# Designing a nanobody against NifZ

The target is the nitrogen fixation protein NifZ from Pseudomonadota.

Target sequence: MDIAQLQPGDMVFAAEDIISDGEVPGYPQGTLIAAAGTRGVLINTGHYEEYPDDEFYLVRFEKVSGDLGFPVGCWPDELRTEVTP

Starting nanobody, numbered sequentially along its chain: QVQLVESGGGVVQPGRSLRLSCAASGFTDIYVALGWYRQAPGKQRELVASILVLNGITNYADSVKGRFTISRDNSKNTMYLQMNSLKPEDTAVYYCARLLVVARLRPGDPNYWGQGTQVTVSS

The two are predicted to dock like this:
């Protein structure tokens, strides 16, 4: 399945370790947001004013506790629609 | 242009309450977070609370859960932090922020910060 075909509520997976570069709420710079393969839920897609041509995916990743984390903006190359074999 | 202006700081006794306000304007993106951060002398800036503009999902630092509440009034473009049961360790400069919430930042400086408002909790 192509990531561009996803809808809000669909399951996605981290394609790689997702590390915070900055001030994502709850994730200080350099911390692990989601290890490769971590399951998440797509909340929405969109673009920012600062990056009008770049579509992003807003995802809540499952934490180790089983709860969903605060929404994190992911670029398409950071996500996969299937667990990597 | 994004503008963030904090108000409501002050000096209060332990156990009392304060309500901080952040007038947040100059952006239309709903896929951003508004947040309160604080920095005490000699310490790193830390998240206190955040709220996603799109749908109101919130996050709190463990140290303030149950005592602080973040909220937003969409009609006034104003974010609030209700701080109850204040403790001396809550003493800090409190900053309002607008954050893109992306894990991997693109070049530039896409996040915005206010100038801060002092909160002092002491006898």
């Amino acid at each position: 399945m192509d990531i561009a075909q996803l809808q809000p509520g669909d399951m996605v997976f981290a394609a790689e370790d997702i590390i915070s570069d900055g001030e994502v709420p709850g994730y200080p710079q350099g911390t692990l947001i989601a290890a490769a393969g971590t399951r998440g839920v797509l909340i929405n897609t969109g673009h920012y004013e600062e990056y009008p041509d770049d579509e992003f995916y807003l995802v809540r990743f499952e934490k180790v506790s089983g709860d969903l984390g605060f929404p994190v903006g992911c670029w398409p190359d950071e996500l996969r629609t299937e667990v990597t074999p | 242009q994004v503008q963030l202006v904090e108000s409501g700081g002050g000096v209060v006794q332990p156990g009392r309450s304060l309500r901080l306000s952040c007038a947040a304007s100059g952006f239309t993106d709903i896929y951003v977070a508004l947040g309160w951060y604080r920095q005490a002398p000699g310490k790193q800036r830390e998240l206190v609370a955040s709220i996603l503009v799109l749908n109101g999902i919130t996050n709190y630092a463990d140290s303030v859960k149950g005592r602080f509440t973040i909220s937003r009034d969409n009609s006034k473009n104003t974010m609030y932090l209700q701080m109850n049961s204040l403790k001396p360790e809550d003493t800090a400069v409190y900053y309002c922020a607008r954050l893109l919430v992306v894990a991997r930042l693109r070049p530039g400086d896409p996040n915005y910060w206010g100038q801060g408002t002092q909160v002092t909790v002491s006898s």

All structures, and all gains or losses in binding, are computed rather than measured.

## Variant 1

Problem: What follows from swapping Arg104 to Pro and Tyr112 to Leu in the binder's CDR3 loop?

Solution: Binding becomes less likely, by the model. Arg104 forms salt bridges with target Glu16 and Asp77, which proline cannot replace, while Tyr112 only grazes the target. Lost charge pairing is a plausible cause, though neither swap is tested alone. The starting sequence remains the working design.

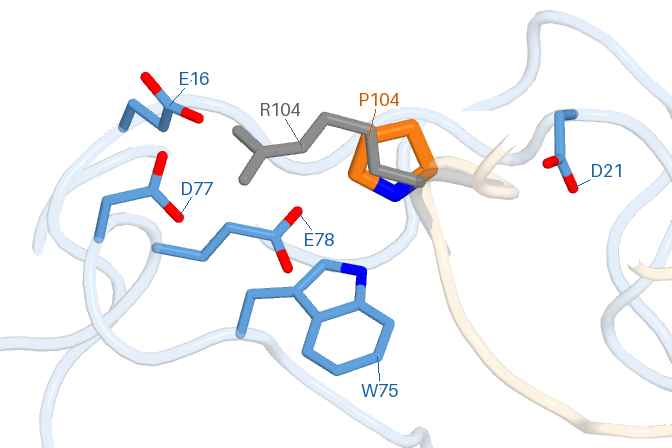
Arg104 to Pro near target Glu16, Trp75 and Asp77, with the old side chain gray, the new orange and target residues blue. Throughout, dashed lines are the polar contacts of just the one model drawn; the text goes by what most predictions agree on, which may be fewer bonds.

## Variant 2

Problem: How does the binder fare with Leu100 to Val and Arg104 to Tyr, both in CDR3?

Solution: The model finds it far less likely to bind. Leu100 lies against target Tyr48 and Tyr51, so shortening it while removing Arg104's charge may weaken two anchors. The variant cannot be placed reliably, leaving its contacts unknown.

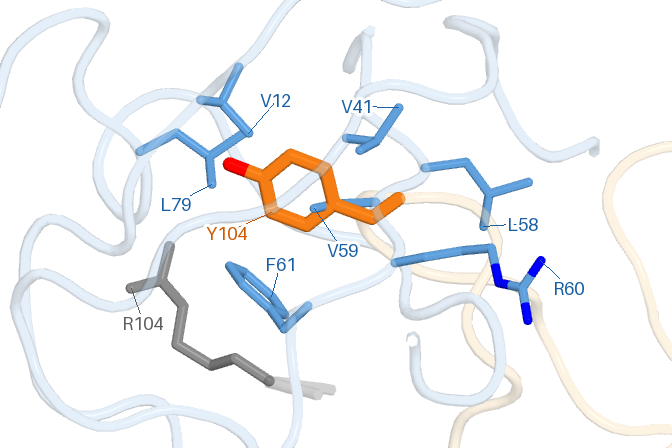
Arg104 to Tyr, overlaid on the working design's pose, with target Leu58, Arg60 and Phe61.

## Variant 3

Problem: What if the binder's Arg104 to Tyr comes with neighboring Leu105 to Asn?

Solution: Predicted binding is much less likely, and no dependable pose emerges. In the working design, Leu105 rests on target Asp21 and hydrogen-bonds to it through its own backbone. Losing Arg104's salt bridges is again a suspect, but the asparagine may contribute.

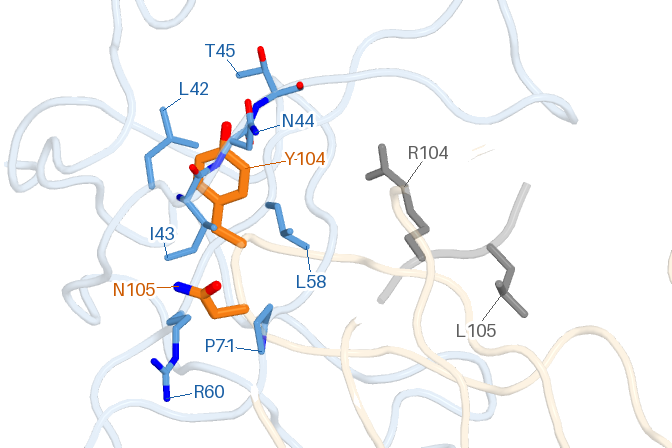
Arg104 to Tyr and Leu105 to Asn, superimposed on the earlier pose, with target Ile43, Asn44 and Leu58.

## Variant 4

Problem: What do Asn59 to Ile in CDR2 and Arg106 to Ile in CDR3 do?

Solution: They sharply reduce the modelled likelihood of binding. Beforehand, Asn59 touches target Phe70, and Arg106 lies against target Tyr51 and Trp75. Isoleucine lacks arginine's reach and charge, but the variant's placement is too uncertain to show what is lost.

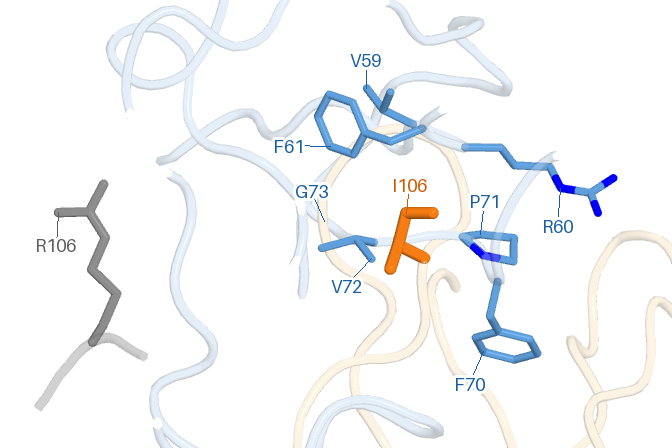
Arg106 to Ile, overlaid on the earlier pose, with target Arg60, Phe70 and Pro71.

## Variant 5

Problem: Does Asp29 to Ile in CDR1 change anything?

Solution: By the model, binding is about as likely as before. Isoleucine keeps contact with target Tyr48 and removes a negative charge near target Glu49 and Glu50, but gives up a hydrogen bond to Glu49's backbone. These effects may cancel, and the swap is not kept.

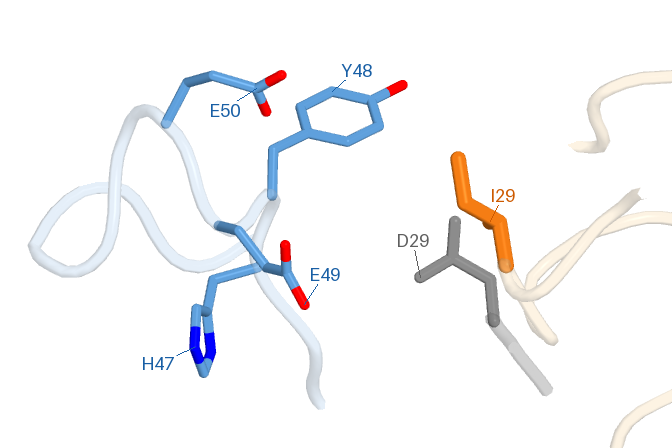
Asp29 to Ile beside target Tyr48, Glu49 and Glu50.

## Variant 6

Problem: What comes of Tyr31 to Gln in CDR1 with Leu54 to Thr in CDR2?

Solution: The prediction hardly moves, so the working design stands. Like tyrosine, Gln31 touches target Asn44 and Phe56 and bonds through its backbone to target Tyr48. A new hydrogen bond to the backbone of target Thr45 may offset the lost ring packing. Position 54 loses only marginal contact.

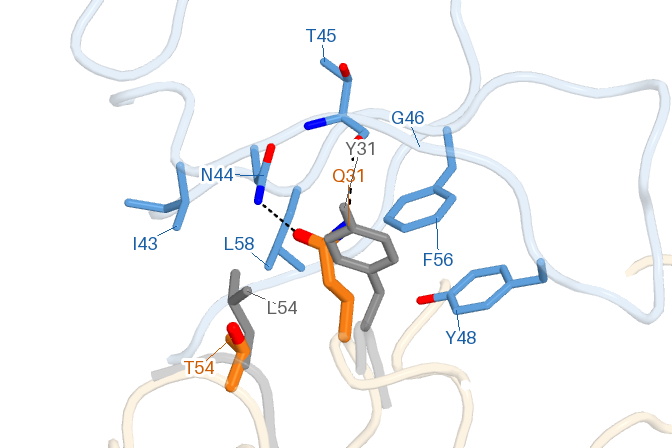
Tyr31 to Gln and Leu54 to Thr, with target Asn44, Thr45, Tyr48 and Phe56.

## Variant 7

Problem: How do the CDR3 swaps Val101 to Ser and Tyr112 to Asn play out?

Solution: This variant is far less likely to bind, by the model, and has no trustworthy pose. Val101 sits against target Pro25 and pairs backbones with target Gly73. Serine offers less nonpolar surface and favors extended backbones less, which may loosen that pairing, although Asn112 could also matter.

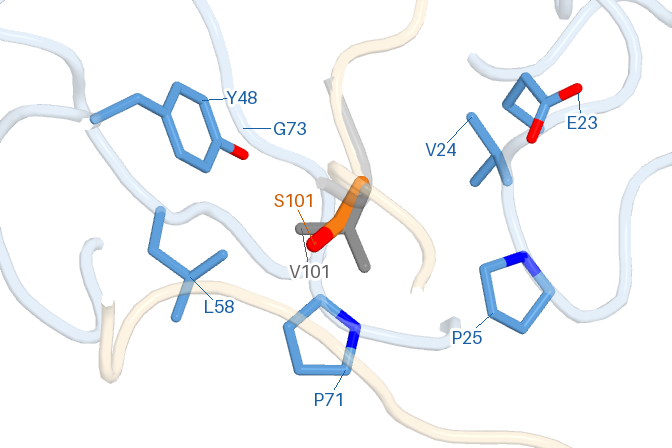
Val101 to Ser with target Pro25, Leu58 and Gly73.

## Variant 8

Problem: What is the effect of Asp109 to Tyr in CDR3?

Solution: The model rates binding more likely, and Tyr109 enters the working design. Aspartate has no stable partner, whereas tyrosine settles against target Tyr48, Glu50 and Tyr51. Binder Val101 also gains a backbone hydrogen bond to target Tyr48. The ring probably suits this aromatic patch, and shedding a negative charge near an acidic surface may help.

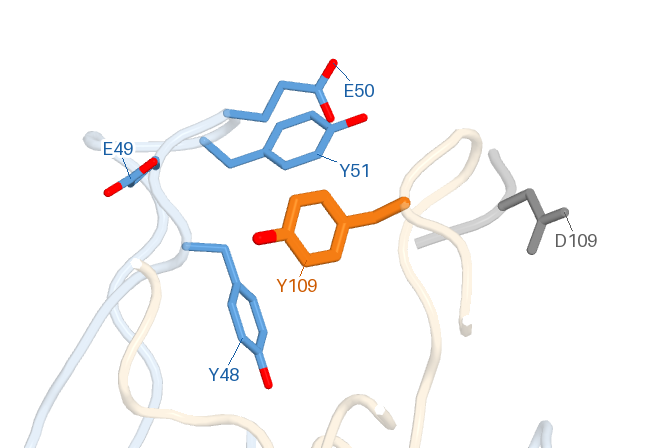
Asp109 to Tyr beside target Tyr48, Glu50 and Tyr51.

## Variant 9

Problem: With Tyr109 in place, how does the binder respond to Asp29 to Tyr?

Solution: Its computed chance of binding drops steeply. Tyr29 still touches target Tyr48 and Glu49, but hydrogen-bonds to Glu50 instead of Glu49's backbone. Binder Val101 loses its bond to target Tyr48. Since isoleucine was tolerated earlier, ring bulk may be responsible, though these modest shifts hardly explain so large a drop.

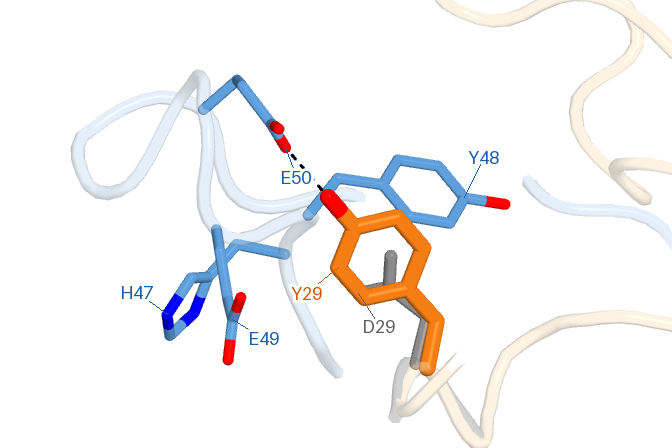
Asp29 to Tyr with target Tyr48, Glu49 and Glu50.

## Variant 10

Problem: Where do Tyr31 to Arg in CDR1 and Arg106 to Trp in CDR3 lead?

Solution: Binding is predicted to be far less likely. In the working design, Tyr31 covers target Gly46, Tyr48 and Phe56, while Arg106 now forms a salt bridge with target Asp54. Losing either the ring or the charge pair could be costly, but no reliable structure distinguishes them.

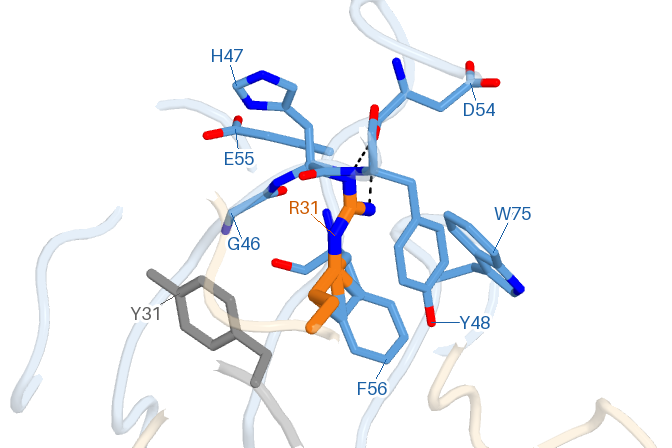
Tyr31 to Arg with target Gly46, Tyr48 and Phe56.

## Variant 11

Problem: What happens with Thr28 to Tyr in CDR1 and Arg104 to Trp in CDR3?

Solution: The model considers binding much less likely and cannot settle on a pose. Large rings replace a threonine hydrogen-bonded to target Glu49 and an arginine paired with target Asp77. Every variant lacking Arg104 has lost ground, suggesting its charge matters, though each carries a second swap.

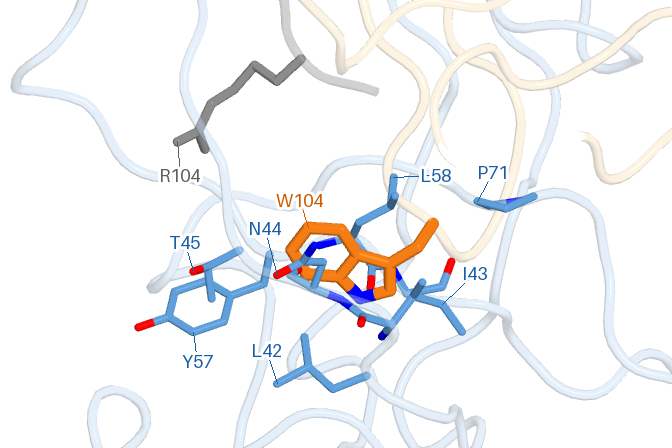
Arg104 to Trp, superimposed on the working design's pose, with target Ile43, Asn44 and Leu58.

## Variant 12

Problem: How does Ser50 to Phe in CDR2 affect the design?

Solution: It is less likely to bind, by the model. Serine touches target Pro25, and phenylalanine also reaches Gly26 and Phe70. Despite some gains elsewhere, binder Ala33 and Leu52 lose target Phe70, and binder Ile57 loses target Arg60. The ring appears to displace its neighbors.

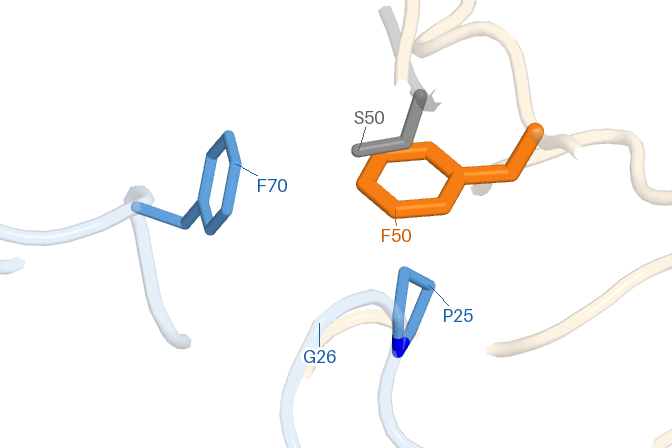
Ser50 to Phe beside target Pro25, Gly26 and Phe70.

## Variant 13

Problem: What results from pairing Asn59 to Ile in CDR2 with Leu105 to Arg in CDR3?

Solution: The predicted likelihood of binding rises, and both swaps join the working design. Ile59 keeps target Phe70 and adds nonpolar contact with Pro25. Arg105 retains the contacts with target Asp21, reaches Gly22 and hydrogen-bonds to Glu23's backbone, bringing positive charge to an acidic loop. Either swap could supply the gain. Ile59's acceptance here suggests that losing Arg106 was the trouble in variant 4.

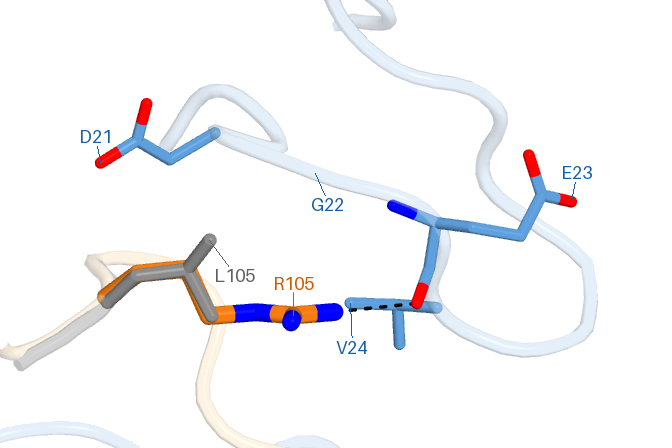
Leu105 to Arg alongside target Asp21, Gly22 and Glu23.

## Variant 14

Problem: What do the adjacent CDR1 swaps Ile30 to Arg and Tyr31 to Phe do?

Solution: They leave modelled binding about equally likely and are not carried forward. Neither residue at position 30 holds a lasting target contact. Phe31 loses hydrogen bonds to target Asn44 and Thr45 but preserves the ring's packing, so the hydroxyl seems dispensable.

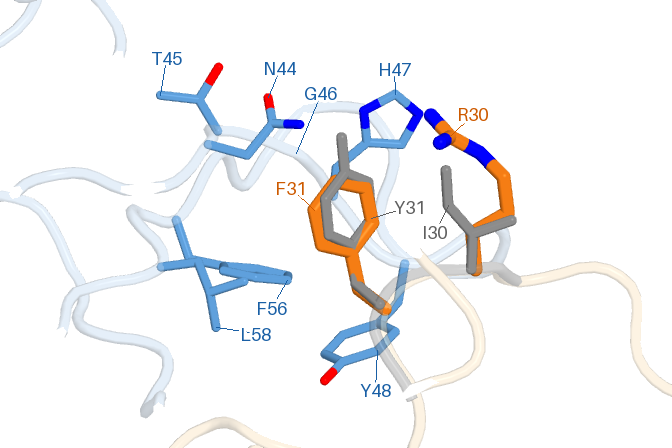
Ile30 to Arg and Tyr31 to Phe, with target Asn44, Thr45, Tyr48 and Phe56.

## Variant 15

Problem: How does the binder fare with Ser50 to His in CDR2 and Tyr109 to Trp in CDR3?

Solution: The model judges it less likely to bind. His50 adds a hydrogen bond to the backbone of target Gly26, and Trp109 trades target Glu50 for Asp54 and Trp75. Meanwhile, binder Val32 loses target Tyr48, and binder Pro107 loses its backbone bond to target Tyr51. Either larger side chain may disturb the surrounding fit.

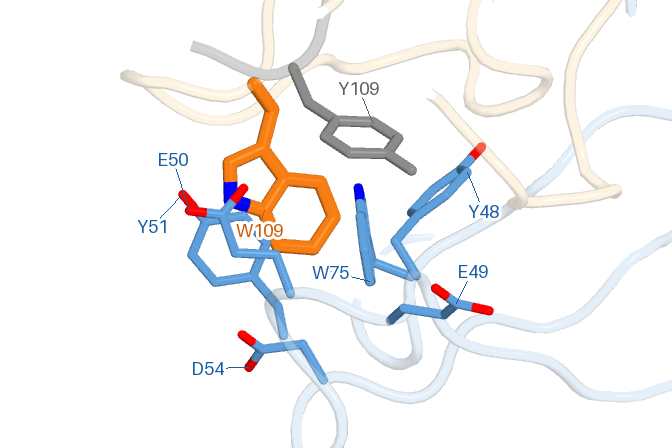
Tyr109 to Trp among target Tyr48, Tyr51, Asp54 and Trp75.

## Variant 16

Problem: What if Tyr31 to Phe in CDR1 accompanies Pro110 to Arg in CDR3?

Solution: Binding is more likely, by the model, and both swaps are kept. Phe31 gives up the hydroxyl's hydrogen bonds and reaches target Leu58, as does binder Val101. Binder Tyr109 exchanges target Glu50 for Trp75, and binder Ile59 loses target Pro25. Position 110 has no persistent contact before or after. Since Phe31 brought no gain alongside Arg30, Arg110 may help through loop shape or charge, but the contacts do not settle this.

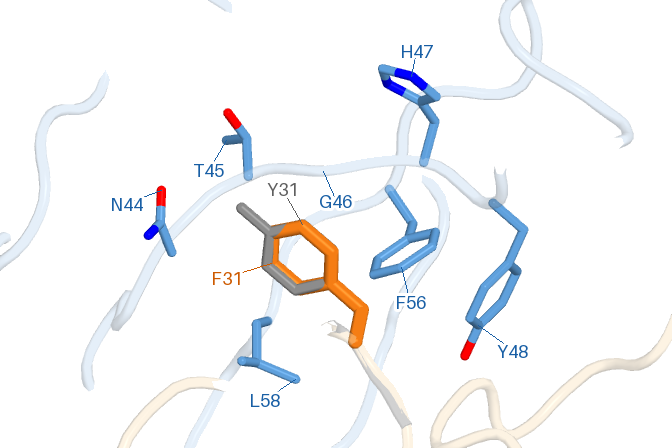
Tyr31 to Phe with target Tyr48, Phe56 and Leu58.

## What NifZ wants from a binder

The best design is variant 16, predicted to be far more likely to bind than the start, with a confidently modelled interface. It carries Tyr31 to Phe, Asn59 to Ile, Leu105 to Arg, Asp109 to Tyr and Pro110 to Arg.

Final sequence: QVQLVESGGGVVQPGRSLRLSCAASGFTDIFVALGWYRQAPGKQRELVASILVLNGITIYADSVKGRFTISRDNSKNTMYLQMNSLKPEDTAVYYCARLLVVARRRPGYRNYWGQGTQVTVSS

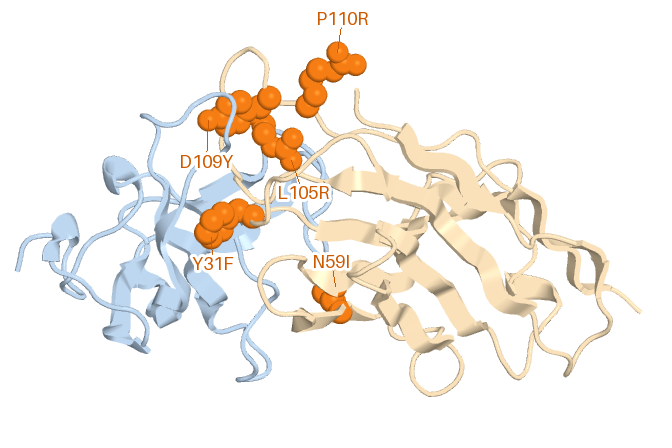
The final complex, with the target pale blue, the binder pale orange and side chains changed from the start as orange spheres.

The predictions favor an interface led by CDR3. Nonpolar binder residues 100 to 102 cover target Tyr48, Phe56, Leu58 and Trp75, while the backbone at 101 and 103 pairs with target Gly73. Binder arginines at 104, 105 and 106 meet target Asp77, the Asp21 loop and Asp54, respectively. Tyrosine at binder position 109, the only gain isolated by a single swap, lies against the target's aromatic patch.

Elsewhere on the binder, the predictions favor an uncharged residue that packs well at 31, such as phenylalanine, a small one at 50, and nonpolar side chains at 52, 57 and 59 against target Phe70. They disfavor tyrosine at 29, bulk at 50 and, on the evidence of paired swaps, replacing Val101, Arg104 or Arg106.